Mutating a minibinder against sirohydrochlorin chelatase

The surface at issue on sirohydrochlorin chelatase from Campylobacterales is a largely helical patch bordered by loops, where hydrophobic side chains lie among charged and polar ones. The binder is a helical miniprotein of 91 residues. All structures and binding outcomes here are computational estimates, and none has been measured.

Target sequence: MDKKIGIILVAHGSKHKKSNDEFIQLCDSIRVENLDKFDFIEHAFLEFEEPTIEMAIKSVHERSIDNVSVYPYFLNSGKHVSVDLPFIISEVETLYPSMKIELLNHFGSSKSILSIISSDLEAVL

Starting binder: NLREKFAELYRLAKAEGSYLLGKYVLRAAARHAQGKKPSPLLKELLKDEDDPLAKAVLAIVEEFKKKDEEELEKLIEEAEEEAEEEAEEEQ

Here is the predicted structure of the unmutated complex.
């Protein structure tokens, strides 16, 4: 009876493999911690590394999951978050008309960012 | 010429978004030229005939109707490679 829900965590991507691996490891930890809440959690990159957003959405579609939320792992609402991602998602939706793809607010807009930074800065004291 | 039209498209797209907008808009134009249903945002973009980006897209669509698929894909890949030199985006 429960609706299937997919999550795609998106980063820009980098030619520097270590940077991409750090993001993938974070996404693996998020998946393990949320196994009972979502039917699919996977990472994607805008550039330089696979999977792309389109490839990740194809994987969700192949698992018969029609409700997908895209979470941008970005600190600021630059043009990638405010213009590029909405357009990319709009184009990908035409390839999979049965799917409903929601673009979530980016990581840096989280109210928790202040608490995280403040806590880390206390190490200076 | 078509190469100049690509450069104009990327310049206009970069002003509104980034080179990634140009990449996806260019490929959306190719699908549109082949009669595929436009996405809601592409349809909204093309609604304003006076918008410079909309004009650039429509000009490219007309050129895409005249080219064979293999030549077109090569030209698109070259344009994407040139735009990727500016790949690092601000956080």
């Amino acid at each position: 009876m429960d609706k299937k829900i997919g999550i795609i965590l998106v980063a820009h991507g980098s030619k520097h493999k270590k940077s991409n691996d750090e993001f993938i490891q974070l996404c693996d930890s998020i998946r393990v911690e949320n196994l009972d809440k979502f039917d699919f959690i996977e990472h994607a990159f805008l550039e330089f590394e696979e999977p792309t957003i389109e490839m990740a959405i194809k994987s969700v579609h192949e698992r018969s999951i029609d409700n997908v939320s895209v979470y941008p792992y970005f600190l600021n609402s630059g043009k990638h978050v405010s213009v590029d991602l909405p357009f990319i998602i709009s184009e990908v939706e035409t390839l999979y008309p049965s799917m409903k793809i929601e673009l979530l607010n980016h990581f840096g807009s989280s109210k928790s960012i202040l608490s995280i930074i403040s806590s880390d800065l206390e190490a200076v004291l | 010429n078509l190469r100049e039209k690509f450069a104009e498209l990327y310049r206009l797209a970069k002003a509104e978004g980034s080179y990634l907008l140009g990449k996806y808009v260019l490929r959306a134009a190719a699908r549109h030229a082949q009669g595929k249903k436009p996405s809601p945002l592409l349809k909204e973009l093309l609604k304003d005939e006076d918008d410079p980006l909309a004009k650039a897209v429509l000009a490219i669509v007309e050129e895409f109707k005249k080219k064979d698929e293999e030549e077109l894909e090569k030209l698109i890949e070259e344009a994407e490679e040139e735009a990727e030199e500016e790949a690092e985006e601000e956080q």

Each round mutates the best design so far, the incumbent, and compares the result with it. Mutations are always in the binder, and only those that improve on the incumbent are carried forward.

Round 1 changes Y to S at position 24, in helix 2. The starting design has no reliably placed interface, so the tyrosine has no known partners. Introducing serine is predicted to lower binding. The placement stays uncertain, leaving no contacts to explain the drop.

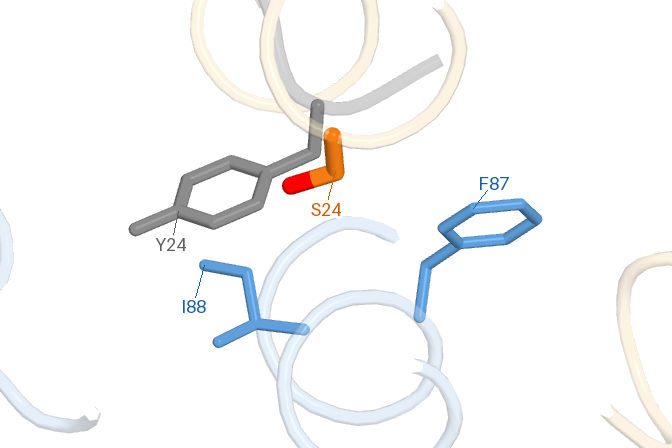
Y to S at position 24 near target F87 and I88, with the old side chain gray, the new one orange and target residues blue. Dashes in these pictures mark polar contacts in a single prediction; the text follows the consensus of the predictions, so the two can differ.

Round 2 changes A to Y at position 28, also in helix 2 and without assignable contacts. Under this mutation, the modelled interface becomes weaker. The much larger side chain does not settle the binder into a definite position.

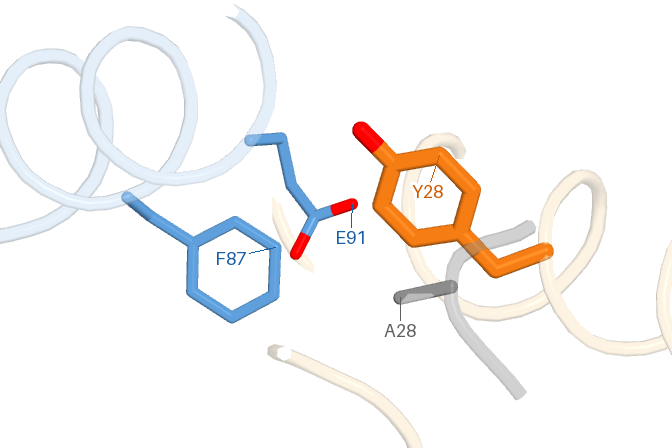
A to Y at position 28, with target F87 and E91.

Round 3 changes V to W at position 25, another helix 2 residue whose partners are unknown. With tryptophan in place, the target is predicted to be engaged worse than by the incumbent. The ring may be too bulky, but there is no dependable model to check this against.

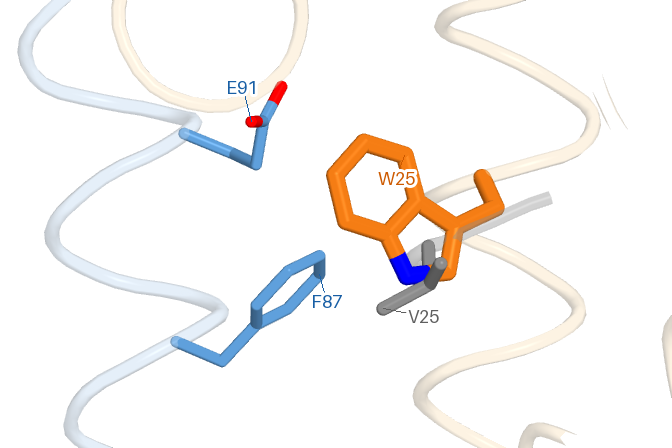
V to W at position 25, with target F87 and E91.

Round 4 changes L to F at position 42, in helix 3, again with no established contacts. It would seem that phenylalanine leaves predicted affinity far higher. The binder now takes up a well-defined position, with its F42 against target F87. Contact between the aromatic rings plausibly anchors it. This design becomes the incumbent.

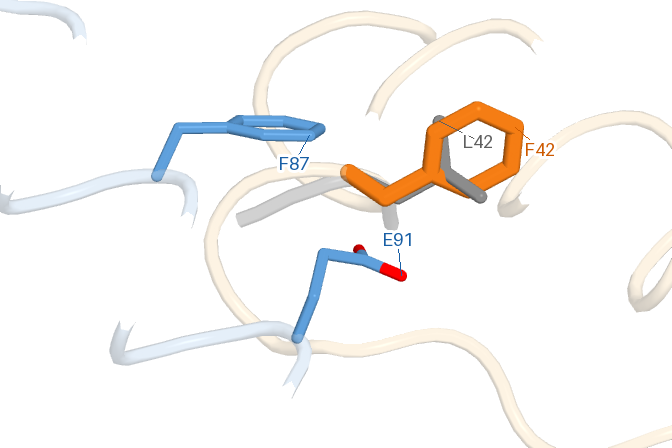
L to F at position 42, with target F87 and E91.

Round 5 changes S to H at position 39, a loop residue that sits against target S90 and E91 and hydrogen bonds to both. The sequence containing histidine is predicted to bind far more loosely. Histidine keeps the bond to target E91 and touches target F87, S90 and T94, while binder Y24 gains contact with target E91. However, target S90 loses its hydrogen bonds to both position 39 and the backbone of binder L41. The ring probably disrupts a close polar fit that serine allows.

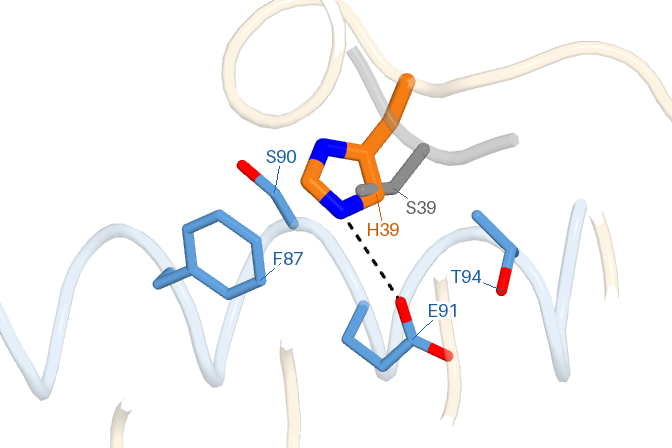
S to H at position 39, with target F87, S90, E91 and T94.

Round 6 changes Q to S at position 91, the binder's C-terminus, which rests on target F48. Introducing serine is expected to lower binding. The shorter side chain makes no lasting contact, and a new salt bridge between binder E88 and target K15 does not compensate. Glutamine's reach toward the ring may be what counts.

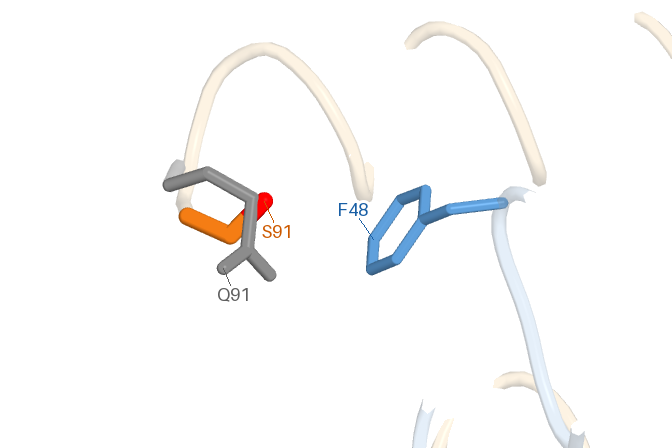
Q to S at position 91, with target F48.

Round 7 changes L to F at position 41 and E to D at position 88. Binder L41, in helix 3, lies against target P86, F87 and S90, with a backbone hydrogen bond to S90. Binder E88, in helix 5, only grazes target K15. Under these mutations, the modelled interface becomes far weaker. The binder no longer has a reliable placement. Crowding by the new ring is a possible cause, but the two changes cannot be separated.

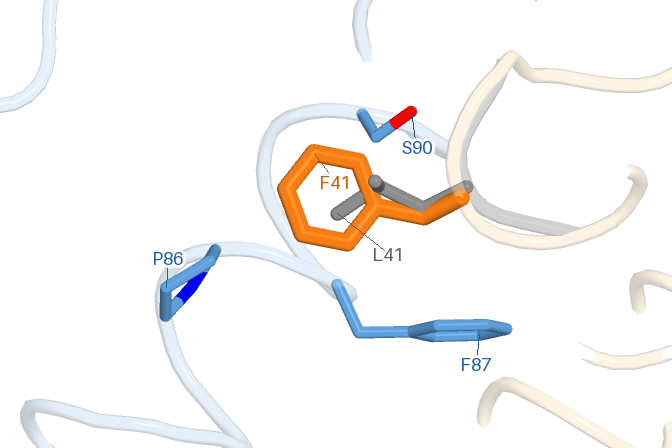
L to F at position 41, with target P86, F87 and S90.

Round 8 changes R to Y at position 31, where the helix 2 arginine forms a salt bridge with target E91. With tyrosine in place, the target is predicted to be engaged far worse than by the incumbent. The ring meets target L95, but the salt bridge is gone, as is the hydrogen bond from binder Y24 to target E54. Hydrophobic contact appears a poor substitute for a positive charge facing this glutamate.

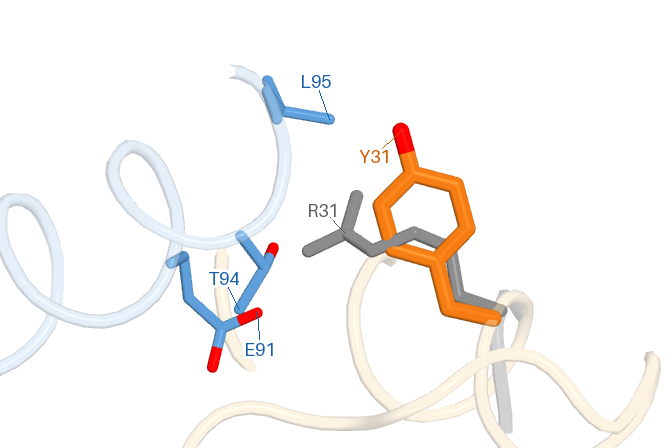
R to Y at position 31, with target E91, T94 and L95.

Round 9 changes E to K at position 16 and L to P at position 20. Binder E16, in helix 1, brushes target K79 and V83, while binder L20, in helix 2, lies on target L46 and E47. It would seem that the pair leaves computed affinity far lower. Both positions keep their contacts, and binder S18 gains a hydrogen bond to target H80. Yet binder Y19 leaves target E47, and binder Y24 and R27 lose their hydrogen bond and salt bridge to target E54. Proline may distort helix 2, although the lysine could also contribute.

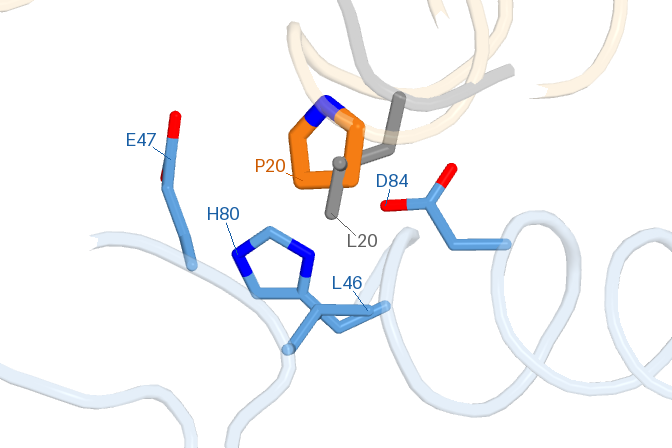
L to P at position 20, with target L46, E47, H80 and D84.

Round 10 changes Y to K at position 24. In the incumbent, this tyrosine hydrogen bonds to target E54 and lies against target F87 and I88. The sequence containing lysine is predicted to bind far more loosely, and its placement becomes uncertain. Lysine could in principle pair with the glutamate, but like the serine tried earlier, it lacks a broad ring to cover the hydrophobic residues.

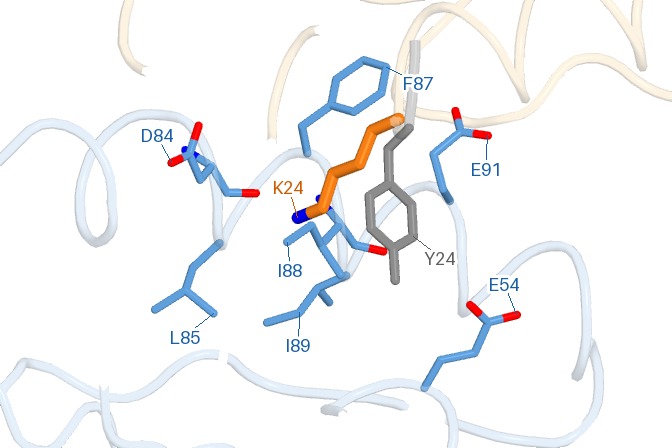
Y to K at position 24, with the variant laid onto the earlier design's pose near target E54, F87 and I88.

Round 11 changes F to Q at position 42, replacing the ring that meets target F87. Introducing glutamine is predicted to lower binding sharply. The binder again has no definite position. Since neither leucine nor glutamine secures one, an aromatic side chain seems to matter here.

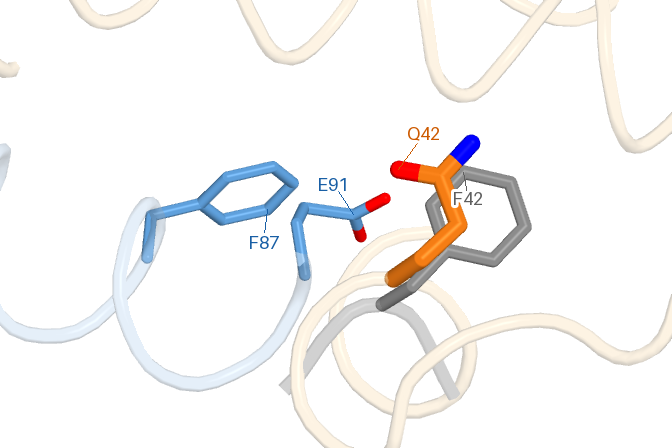
F to Q at position 42, with target F87 and E91.

Round 12 changes A to G at position 15, in helix 1, where the backbone hydrogen bonds to target K79. Under this mutation, the modelled interface becomes neither stronger nor weaker. The bond persists, as one might expect of a contact that needs no side chain. The incumbent keeps its alanine.

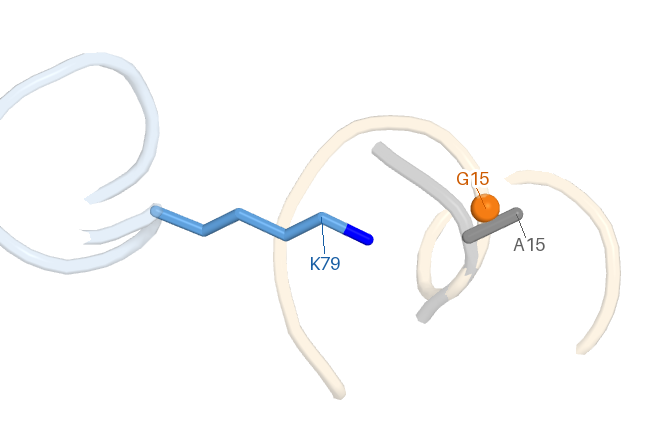
A to G at position 15, with target K79.

Round 13 changes P to L at position 38, a loop residue in marginal contact with target T94. With leucine in place, the target is predicted to be engaged better than by the incumbent. Leucine itself touches T94 just as lightly, but binder K37 now rests on that threonine and binder Y24 settles against target E54. Removing proline's backbone constraint may let the loop and nearby helix seat better. The mutation is carried forward alongside F42.

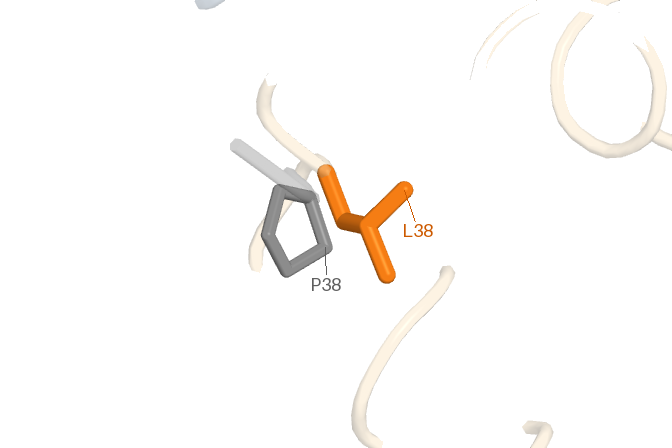
P to L at position 38, with no target residue close enough to be drawn.

Round 14 changes L to K at position 41, the leucine that covers target P86, F87 and S90. It would seem that lysine leaves predicted affinity about where it was. It keeps the same contacts, including the backbone bond to target S90. Its flexible hydrocarbon stem probably stands in for leucine, with the charge reaching solvent. The incumbent is unchanged.

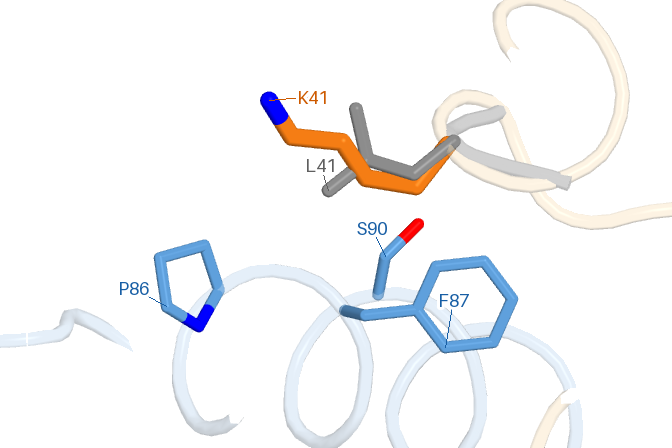
L to K at position 41, with target P86, F87 and S90.

Round 15 changes Y to L at position 24, where tyrosine now touches target E54, F87 and I88 and hydrogen bonds to E54. The sequence containing leucine is predicted to bind more loosely. Leucine retains F87 and I88 but loses E54. Binder L20 gains contact with target H80 and D84, while binder R27 loses its salt bridge to target E54 and binder S18 its backbone bond to target D84. Of the residues tried here, only tyrosine combines a hydrophobic ring with a polar tip, which likely explains its advantage.

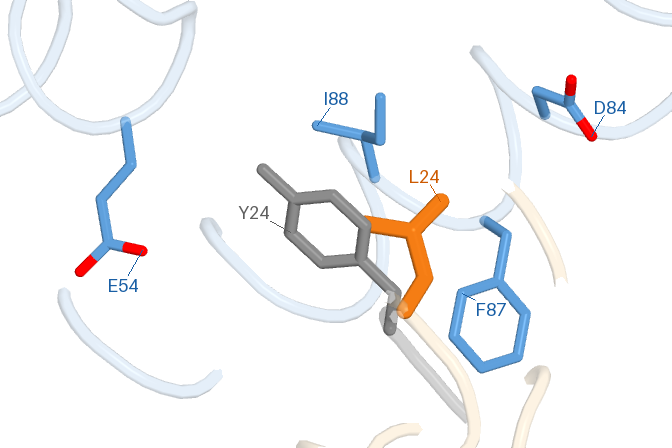
Y to L at position 24, with target E54, D84, F87 and I88.

Round 16 changes L to D at position 20 and E to Y at position 86. Binder L20 rests on target L46 and E47, while binder E86, in helix 5, has no persistent partner. Introducing both is expected to lower binding sharply, and the model no longer places the binder reliably. Aspartate, like proline, is a poorer helix former than leucine, and it would also bring negative charge near target E47. Still, the tyrosine's share is unknown.

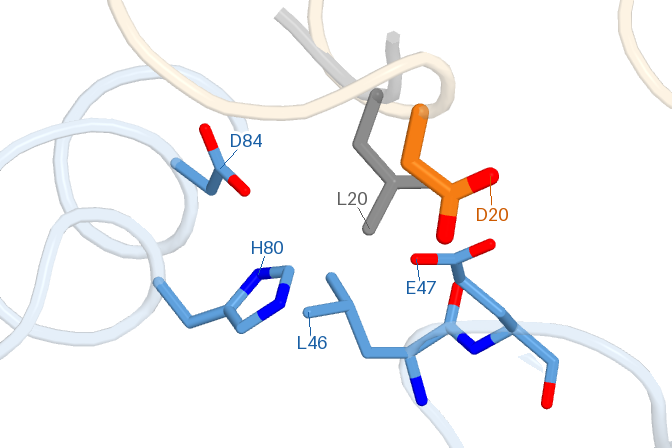
L to D at position 20, with target L46, E47, H80 and D84.

Round 17 changes L to Y at position 41, again opposite target P86, F87 and S90. Under this mutation, the modelled interface becomes far weaker. The local contacts survive, but binder Y24 loses its hydrogen bond to target E54. A rigid ring may nudge the binder out of alignment, which would fit both the tolerance of lysine and the decline of the pair containing phenylalanine.

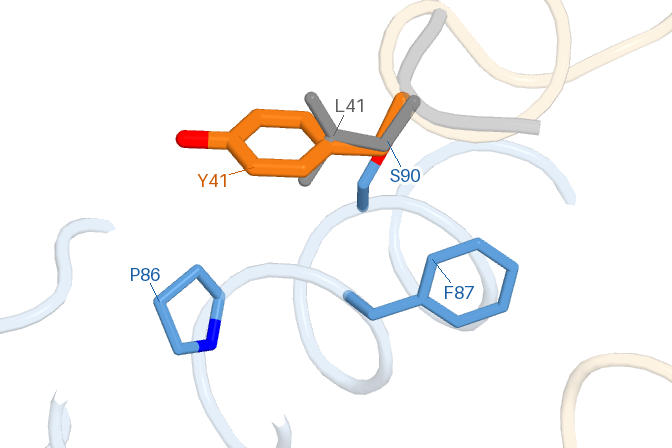
L to Y at position 41, with target P86, F87 and S90.

Round 18 changes L to Y at position 21 and V to I at position 25, both in helix 2. Binder L21 touches target V83 and F87, and binder V25 touches target F87. With both mutations in place, the target is predicted to be engaged better than by the incumbent. The new residues keep the same partners, though the backbone bond from binder A15 to target K79 is lost. They may fill the space around target F87 more snugly, with isoleucine adding far less bulk than the earlier tryptophan. Neither can be credited alone, and both are kept.

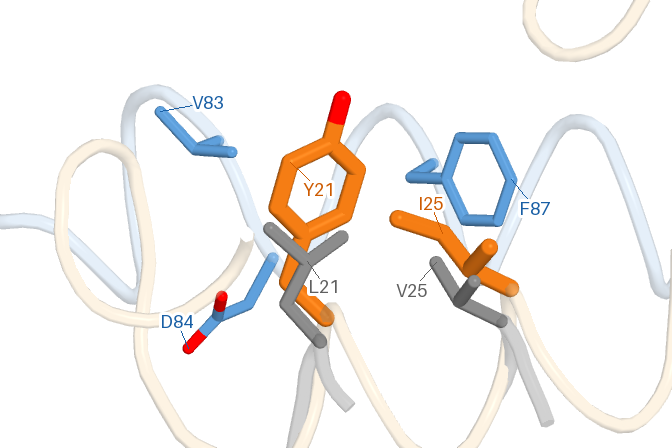
L to Y at position 21 and V to I at position 25, with target V83, D84 and F87.

The best design overall carries L to Y at position 21, V to I at position 25, P to L at position 38 and L to F at position 42. It has a well-defined modelled interface and is predicted to bind far better than the starting design.

Final binder: NLREKFAELYRLAKAEGSYLYGKYILRAAARHAQGKKLSPLFKELLKDEDDPLAKAVLAIVEEFKKKDEEELEKLIEEAEEEAEEEAEEEQ

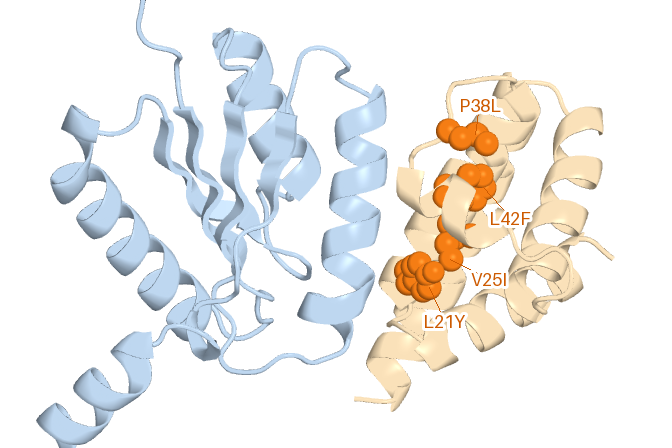
The whole final complex, with the target pale blue, the binder pale orange and side chains that differ from the start as orange spheres.

The predictions favor a binder that surrounds target F87 with hydrophobic side chains: an aromatic ring at position 42, supported by Y21 and I25, which were tried only together. Position 24 is best served by tyrosine, spanning target F87, I88 and E54. Position 41 suits a nonaromatic chain, leucine or lysine, whose backbone can bond to target S90.

Around this core, the models favor positive charge at binder R31 for target E91, and a small polar residue at position 39 for target S90 and E91. Binder R27 pairs with target E54 and binder S18 with target D84, though neither was mutated. Leucine is preferred to proline at position 38, and glutamine to serine at position 91. Leucine is the safer choice at position 20, although its replacements were tried only in pairs.

The predictions argue against rings at binder positions 28, 31, 39 and 41, tryptophan at 25, and glutamine at 42. They also discourage changes that separate helix 2 from target E54, a loss that recurs among designs computed to bind more weakly.